Biochemist: The target is YhcF, a GntR-family DNA-binding transcriptional regulator from Arcanobacterium phocae.

Target sequence: MGDGAIPHVTKKLGNYLRVDIHLVTWLISHVTNQGGEGMNDGQHNLIFNSTTPIYLQIAQHIREQILDGQLTAGSQIMSTTQYATTYRINPATANKAFNLLQSEGLIFKQRGIGMFVTDDATAILKRRGQESYLRATLGPAIAAGRSLGFTNQEITTFVDALLEEEQ

Starting minibinder: MTPAERIEEAGYEDKYVALGMLFEYMQDNLSDEEFEIVLEFYDEAEEEGFDALYDSFLNEIGAAEGSKYADAFDEFLASRQ

Backbone model:
């Protein structure tokens, strides 16, 4: 069922396979943190929470490293052994994360050597984030504005004003 | 000797290192279909805990003498030399 607030955008988003809410959440956090604090760049360590399967957390951490430039095309990522020893986890859990990332086109395996970031990884992740941003962030914000009674023209004017503040 | 005793004799001091390197060796040297069976053992033992993985998986290798998995384990230990 489409939301009546942005019907043709909702229809277009319905043609995409899925939305990765964790990727959008990370991007929003990354953007807002650039605005004013001394950024804590030294806190890239992965710390597991108990509510999300560990292999999904590993996969998300690698996606974040790709998006923020720590892992570029052709970079070798940590092996299953390195994940097992560093985080005291089953190597099969790291392997599950790697299989997921491979199915997404983000990494590839060179047998006997290791796992490497694909040439397309950053572009894939940016496209997925853009699709998720429209559905998970901008779409609901526009719908909320319409519920408060703002016209389309007023919402457009608000967006223009916000974009000018960024300069 | 048990497979666990053979791992210790080969010089592995850390279970995570031993199981991680064995996992990678089998992934690289078994077919995809053969390796899926290894994954089933690792996944099943994860529910029982990591120490159970060490004991259970290595016991299965010892019971499967002559299998491709026991051969791969022997080859893994020989590659350490």
């Amino acid at each position: 069922m489409g939301d009546g607030a942005i019907p043709h955008v909702t229809k277009k988003l319905g043609n995409y396979l899925r939305v990765d809410i964790h990727l959008v959440t990370w991007l929003i956090s990354h953007v807002t943190n650039q605005g004013g604090e001394g950024m804590n760049d030294g806190q890239h360590n992965l710390i597991f929470n108990s509510t999300t399967p560990i292999y999904l957390q590993i996969a998300q951490h690698i996606r974040e490293q790709i998006l923020d430039g720590q892992l570029t095309a052709g970079s070798q990522i940590m092996s299953t052994t390195q994940y097992a020893t560093t985080y005291r986890i089953n190597p099969a859990t790291a392997n599950k994360a790697f299989n997921l990332l491979q199915s997404e086109g983000l990494i590839f395996k060179q047998r006997g050597i290791g796992m490497f970031v694909t040439d397309d990884a950053t572009a894939i992740l940016k496209r997925r984030g853009q699709e998720s941003y429209l559905r998970a962030t901008l779409g609901p914000a526009i719908a909320a504005g319409r519920s408060l009674g703002f016209t389309n023209q007023e919402i457009t004017t608000f967006v223009d004003a916000l974009l000018e503040e960024e300069q | 000797m048990t497979p666990a005793e053979r791992i210790e004799e080969a010089g592995y001091e850390d279970k995570y290192v031993a199981l991680g390197m064995l996992f990678e060796y089998m992934q690289d040297n078994l077919s995809d279909e053969e390796f899926e069976i290894v994954l089933e053992f690792y996944d099943e033992a994860e529910e029982e805990g990591f120490d159970a993985l060490y004991d259970s998986f290595l016991n299965e290798i010892g019971a499967a003498e002559g299998s491709k998995y026991a051969d791969a384990f022997d080859e893994f230990l020989a590659s350490r030399q």

Structural biologist: Every structure and binding effect discussed here is computed, not measured.

Biochemist: What's Q27S in the binder likely to do to binding?

Structural biologist: Likely diminish it. Q27 hydrogen-bonds to the target's N95 and rests against its K109. Serine is probably too short to do the same, though the mutant has no reliable model to confirm that.

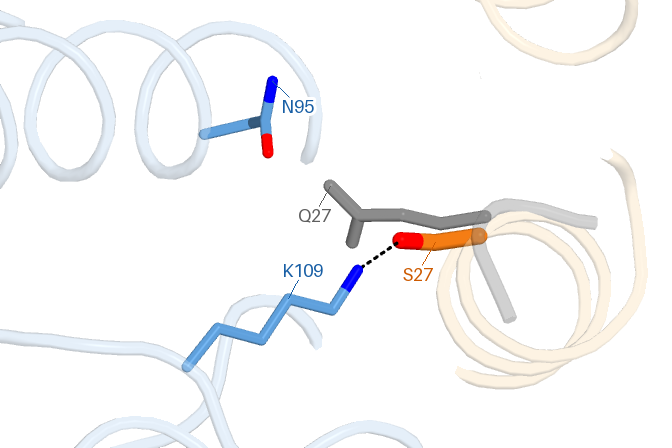
Q27S near target N95 and K109, with the old side chain gray, the new one orange and target residues blue. Throughout, dashed lines are the polar contacts of just the one model drawn; the discussion ignores those that don't recur across predictions.

Biochemist: What consequence does Y16F/E46T have?

Structural biologist: Predicted binding becomes weaker. Y16 lies against target A84, T85 and R88, while E46 hydrogen-bonds to target T93. The mutant's placement is uncertain, and either the lost hydroxyl or the lost carboxylate could be responsible.

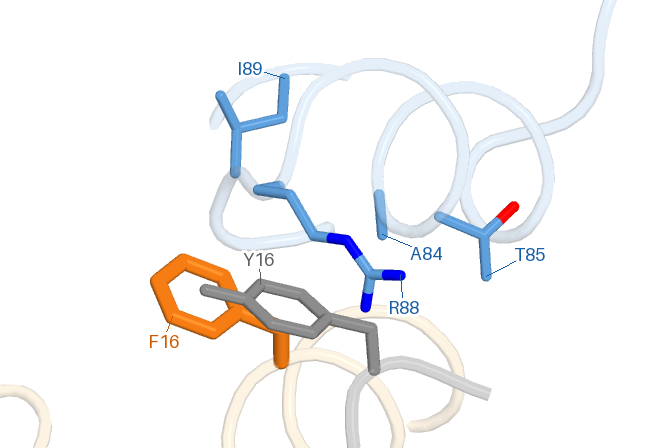
Y16F laid onto the parent's pose, near target A84, T85, R88 and I89.

Biochemist: Is Y16E/E46T deleterious to binding?

Structural biologist: Yes, severely so in the prediction, again with no dependable pose. Both double mutants contain E46T, so the larger loss suggests that the target's A84, T85 and R88 prefer an aromatic ring at binder position 16 to a carboxylate.

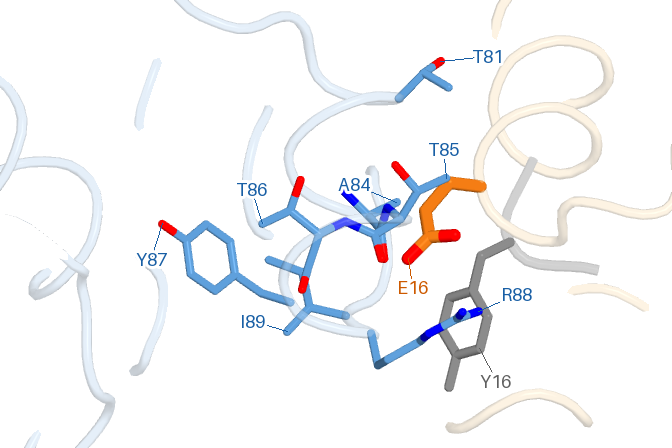
Y16E laid onto the parent's pose, near target A84, T85 and R88.

Biochemist: What's E24Y likely to do?

Structural biologist: Likely diminish binding greatly. E24 hydrogen-bonds to target S79, T80 and T81, including the backbone of both threonines. Tyrosine presumably cannot replace a carboxylate that accepts several bonds at once, and no convincing complex emerges.

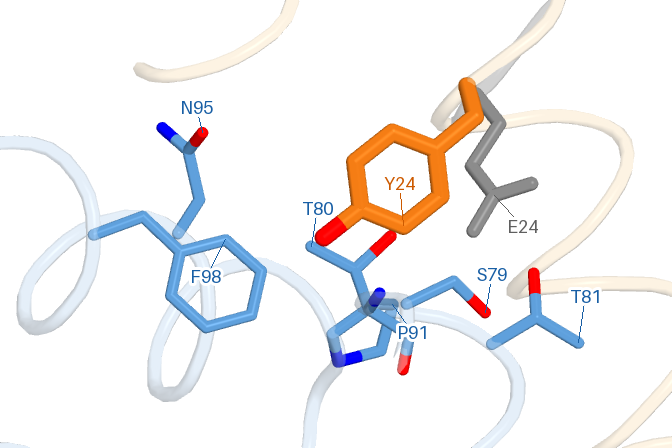
E24Y laid onto the parent's pose, near target S79, T80 and T81.

Biochemist: How does Y42L affect binding?

Structural biologist: It is predicted to become much stronger. Y42 sits against target P91 and A92, and its backbone bonds to target N90. Leucine keeps the N90 and A92 contacts, while the binder's L19 takes over at P91. The smaller side chain may let the surfaces settle together better, although the salt bridge from binder D43 to target K96 is lost. Y42L joins the parent sequence.

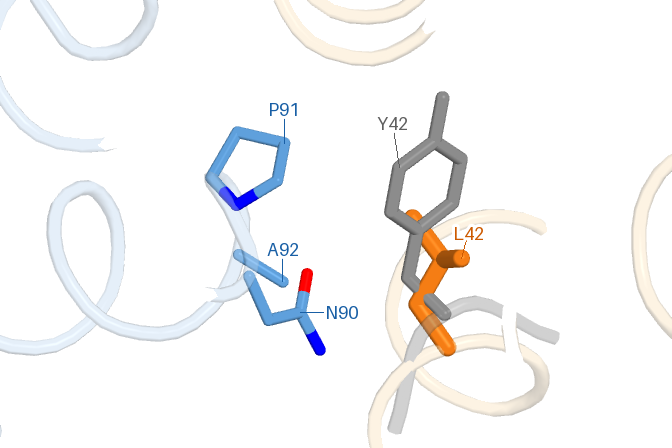
Y42L beside target N90, P91 and A92.

Biochemist: Is F23L deleterious?

Structural biologist: Yes, the model says it is. The ring of F23 spans target T80, P91, A92 and N95, whereas leucine reaches only P91 and A92. New contacts from the binder's D28, F35 and L39 apparently don't make up for that.

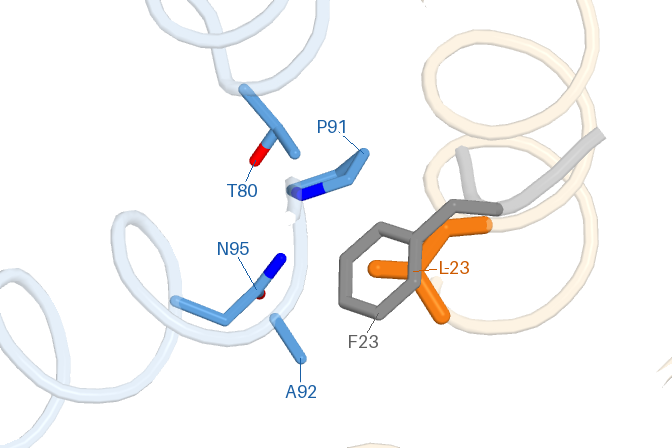
F23L beside target T80, P91, A92 and N95.

Biochemist: What's L39S likely to do to binding?

Structural biologist: Likely enhance it. Leucine and serine both only graze target A92 and N95, so the benefit may be indirect. Binder D43 regains its salt bridge with target K96, binder D28 meets target G112, and binder E46 switches its hydrogen bond from target T93 to N90, though L42 loses its contact with target A92. The parent sequence now carries Y42L/L39S.

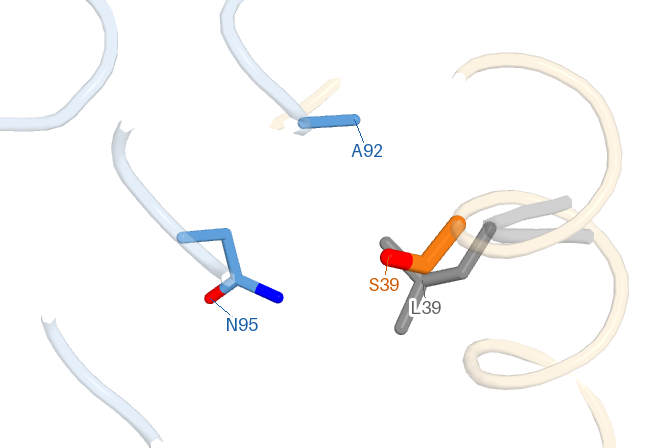
L39S beside target A92 and N95.

Biochemist: What consequence does F23K have?

Structural biologist: Binding is expected to become far weaker, and the binder cannot be placed with confidence. A flexible, charged lysine is probably a poor substitute for a ring against the target's largely nonpolar patch around P91 and A92.

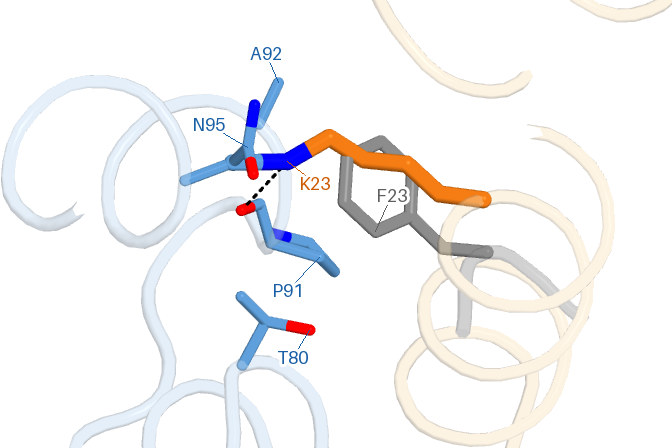
F23K beside target T80, P91, A92 and N95.

Biochemist: Is E24F deleterious?

Structural biologist: Yes, the computed loss is large. In the parent sequence, E24 hydrogen-bonds to target S79 and T81. Phenylalanine has no polar group to offer and merely brushes T80 and T81. Binder D32 gains a salt bridge with target K109, which seems to be little compensation.

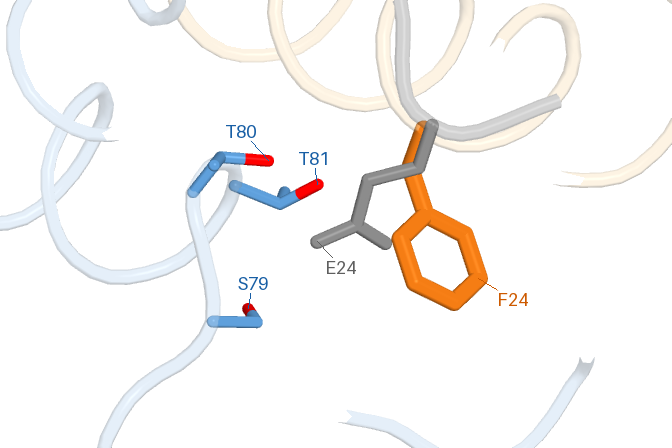
E24F beside target S79, T80 and T81.

Biochemist: What's E46N likely to do?

Structural biologist: Likely next to nothing. E46 hydrogen-bonds to target N90. Asparagine keeps that bond, lies against N90 and adds a bond to target T93, without a clear gain. The charge seems dispensable here, but the parent sequence keeps E46.

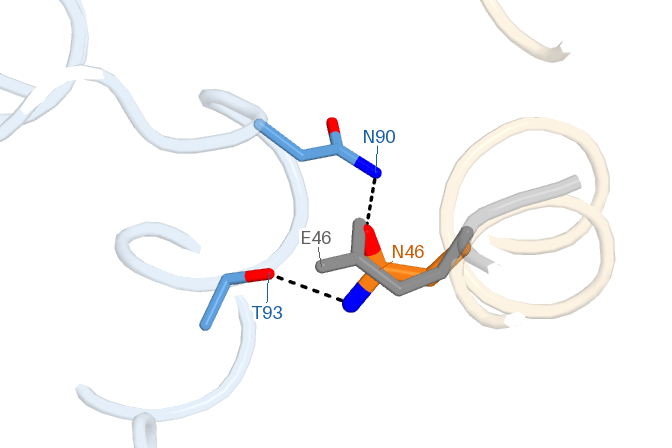
E46N beside target N90 and T93.

Biochemist: What follows from E24Y/D43E?

Structural biologist: Much weaker predicted binding. E43 preserves the salt bridge to target K96, but Y24 gives up the bonds to target S79 and T81 and only skims the surface. Binder D28 also loses its hydrogen bonds to target R111 and G112. E24Y is the likelier cause, since it is so costly alone in the starting design.

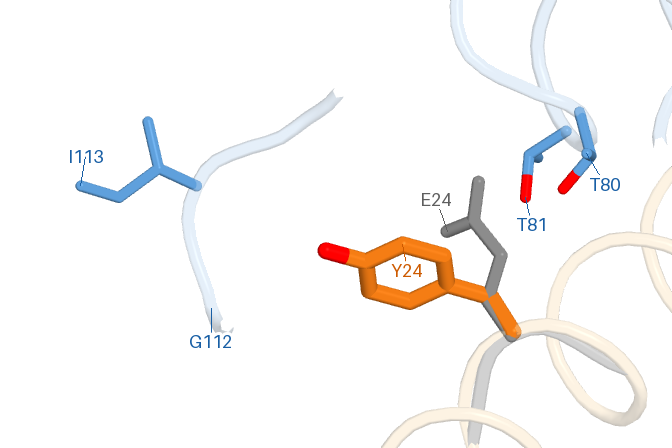
E24Y near target T80, T81, G112 and I113, with the old binder laid onto the new pose.

Biochemist: Is Y54L deleterious to binding?

Structural biologist: Yes, strongly, according to the prediction. Neither residue makes steady contact with the target, so the interface doesn't explain it. Tyrosine in the binder's fourth helix may help support the fold.

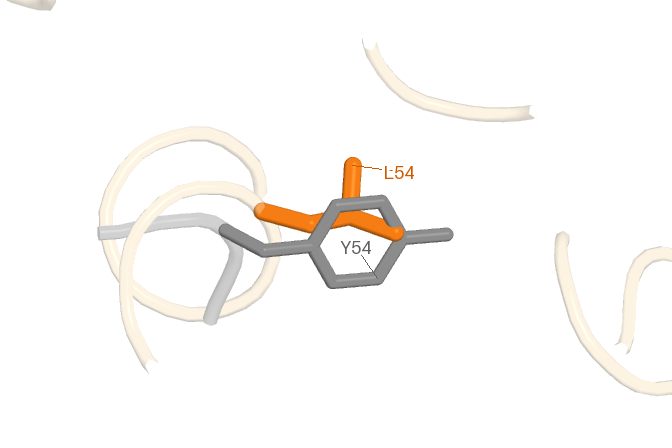
Y54L, with no target residue close enough to be drawn.

Biochemist: What's Q27F likely to do?

Structural biologist: Likely diminish binding sharply, with no trustworthy pose. Q27 hydrogen-bonds to target N95 and, through its backbone, to target R111. A ring cannot make the N95 bond. Since serine also costs predicted binding, the site seems to need both reach and polarity.

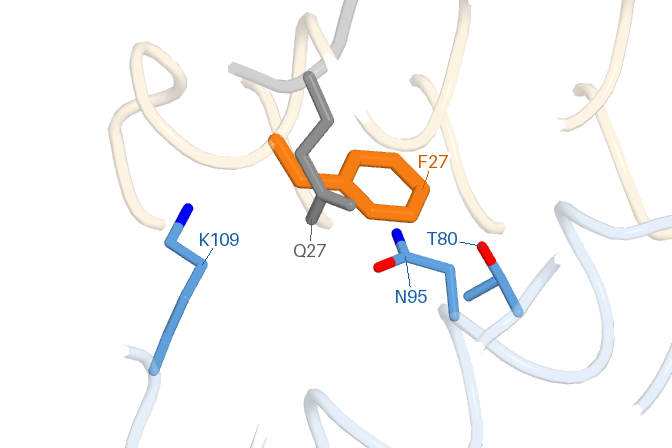
Q27F laid onto the parent's pose, near target T80, N95 and K109.

Biochemist: What consequence does G20Y have?

Structural biologist: Modelled binding becomes far weaker. The backbone of G20 hydrogen-bonds to target T81, so the binder's second helix comes very close there. Tyrosine probably has no room, although the mutant's arrangement is too uncertain to show a clash.

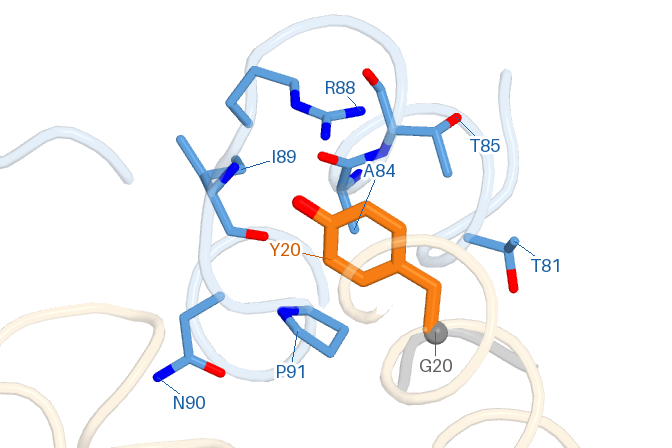
G20Y laid onto the parent's pose, near target T81, A84, T85 and P91.

Biochemist: Is E24R deleterious?

Structural biologist: Yes, it is predicted to be very damaging, and the complex is left poorly defined. Arginine donates hydrogen bonds where glutamate accepts them from target S79 and T81. Like the two aromatic substitutions, it removes a carboxylate that the site appears to require.

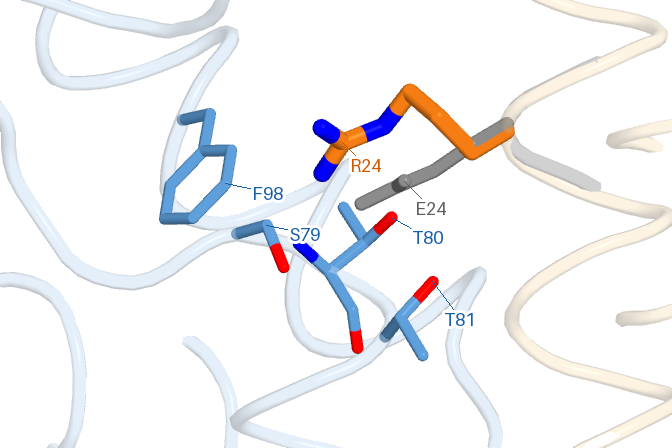
E24R laid onto the parent's pose, near target S79, T80 and T81.

Biochemist: What's M21E/S39F likely to do to binding?

Structural biologist: Likely enhance it. In the parent sequence, M21 hardly meets target T81, whereas E21 bonds to it through the binder's backbone. S39 only grazes target A92 and N95, whereas F39 lies against both and against K96. The ring plausibly adds useful packing, but neither substitution appears alone, so the credit can't be assigned. Both are kept.

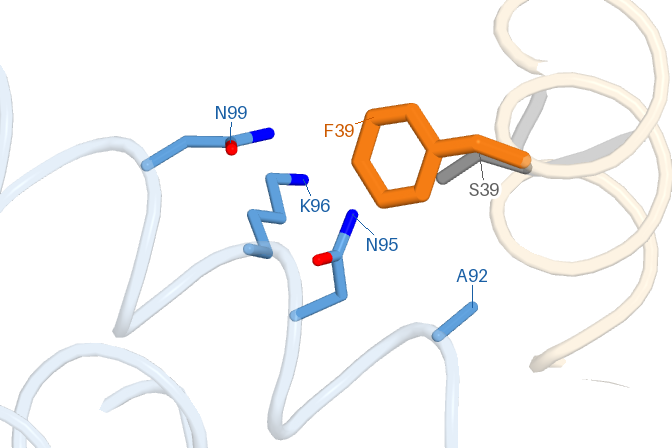
S39F beside target A92, N95, K96 and N99.

Biochemist: Which design is best overall?

Structural biologist: That one, which is M21E/L39F/Y42L relative to the start. Its predicted binding is far better than the starting design's, and its interface is modelled with confidence.

Final sequence: MTPAERIEEAGYEDKYVALGELFEYMQDNLSDEEFEIVFEFLDEAEEEGFDALYDSFLNEIGAAEGSKYADAFDEFLASRQ

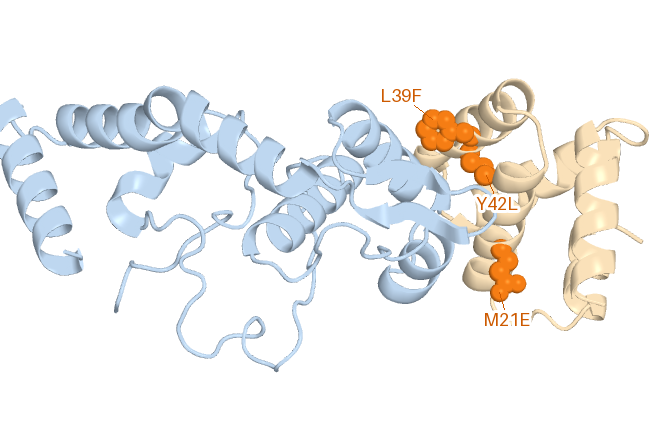
The final complex, with the target pale blue, the binder pale orange and the side chains that differ from the start as orange spheres.

Biochemist: So what does this target want from a binder?

Structural biologist: The predictions favor an interface built on the binder's second helix. They favor glutamate at 24 for the target's S79, T80 and T81, glycine at 20 for a close approach to T81, and phenylalanine at 23 across P91 and A92. Glutamine at 27 suits target N95, and an aromatic ring at 16 seems to suit target A84, T85 and R88.

In the third helix, leucine is favored over tyrosine at 42, glutamate and asparagine serve about equally at 46, and the best design pairs phenylalanine at 39 with glutamate at 21. Around these, binder D14, D28, D32 and D43 form salt bridges with target R88, K109, R111 and K96 respectively, though none is tested by a single substitution.

The predictions argue against bulk at 20, a smaller or charged side chain at 23, an aromatic or positive one at 24, and a short or aromatic one at 27. They also favor keeping Y54, even though it makes no steady contact with the target.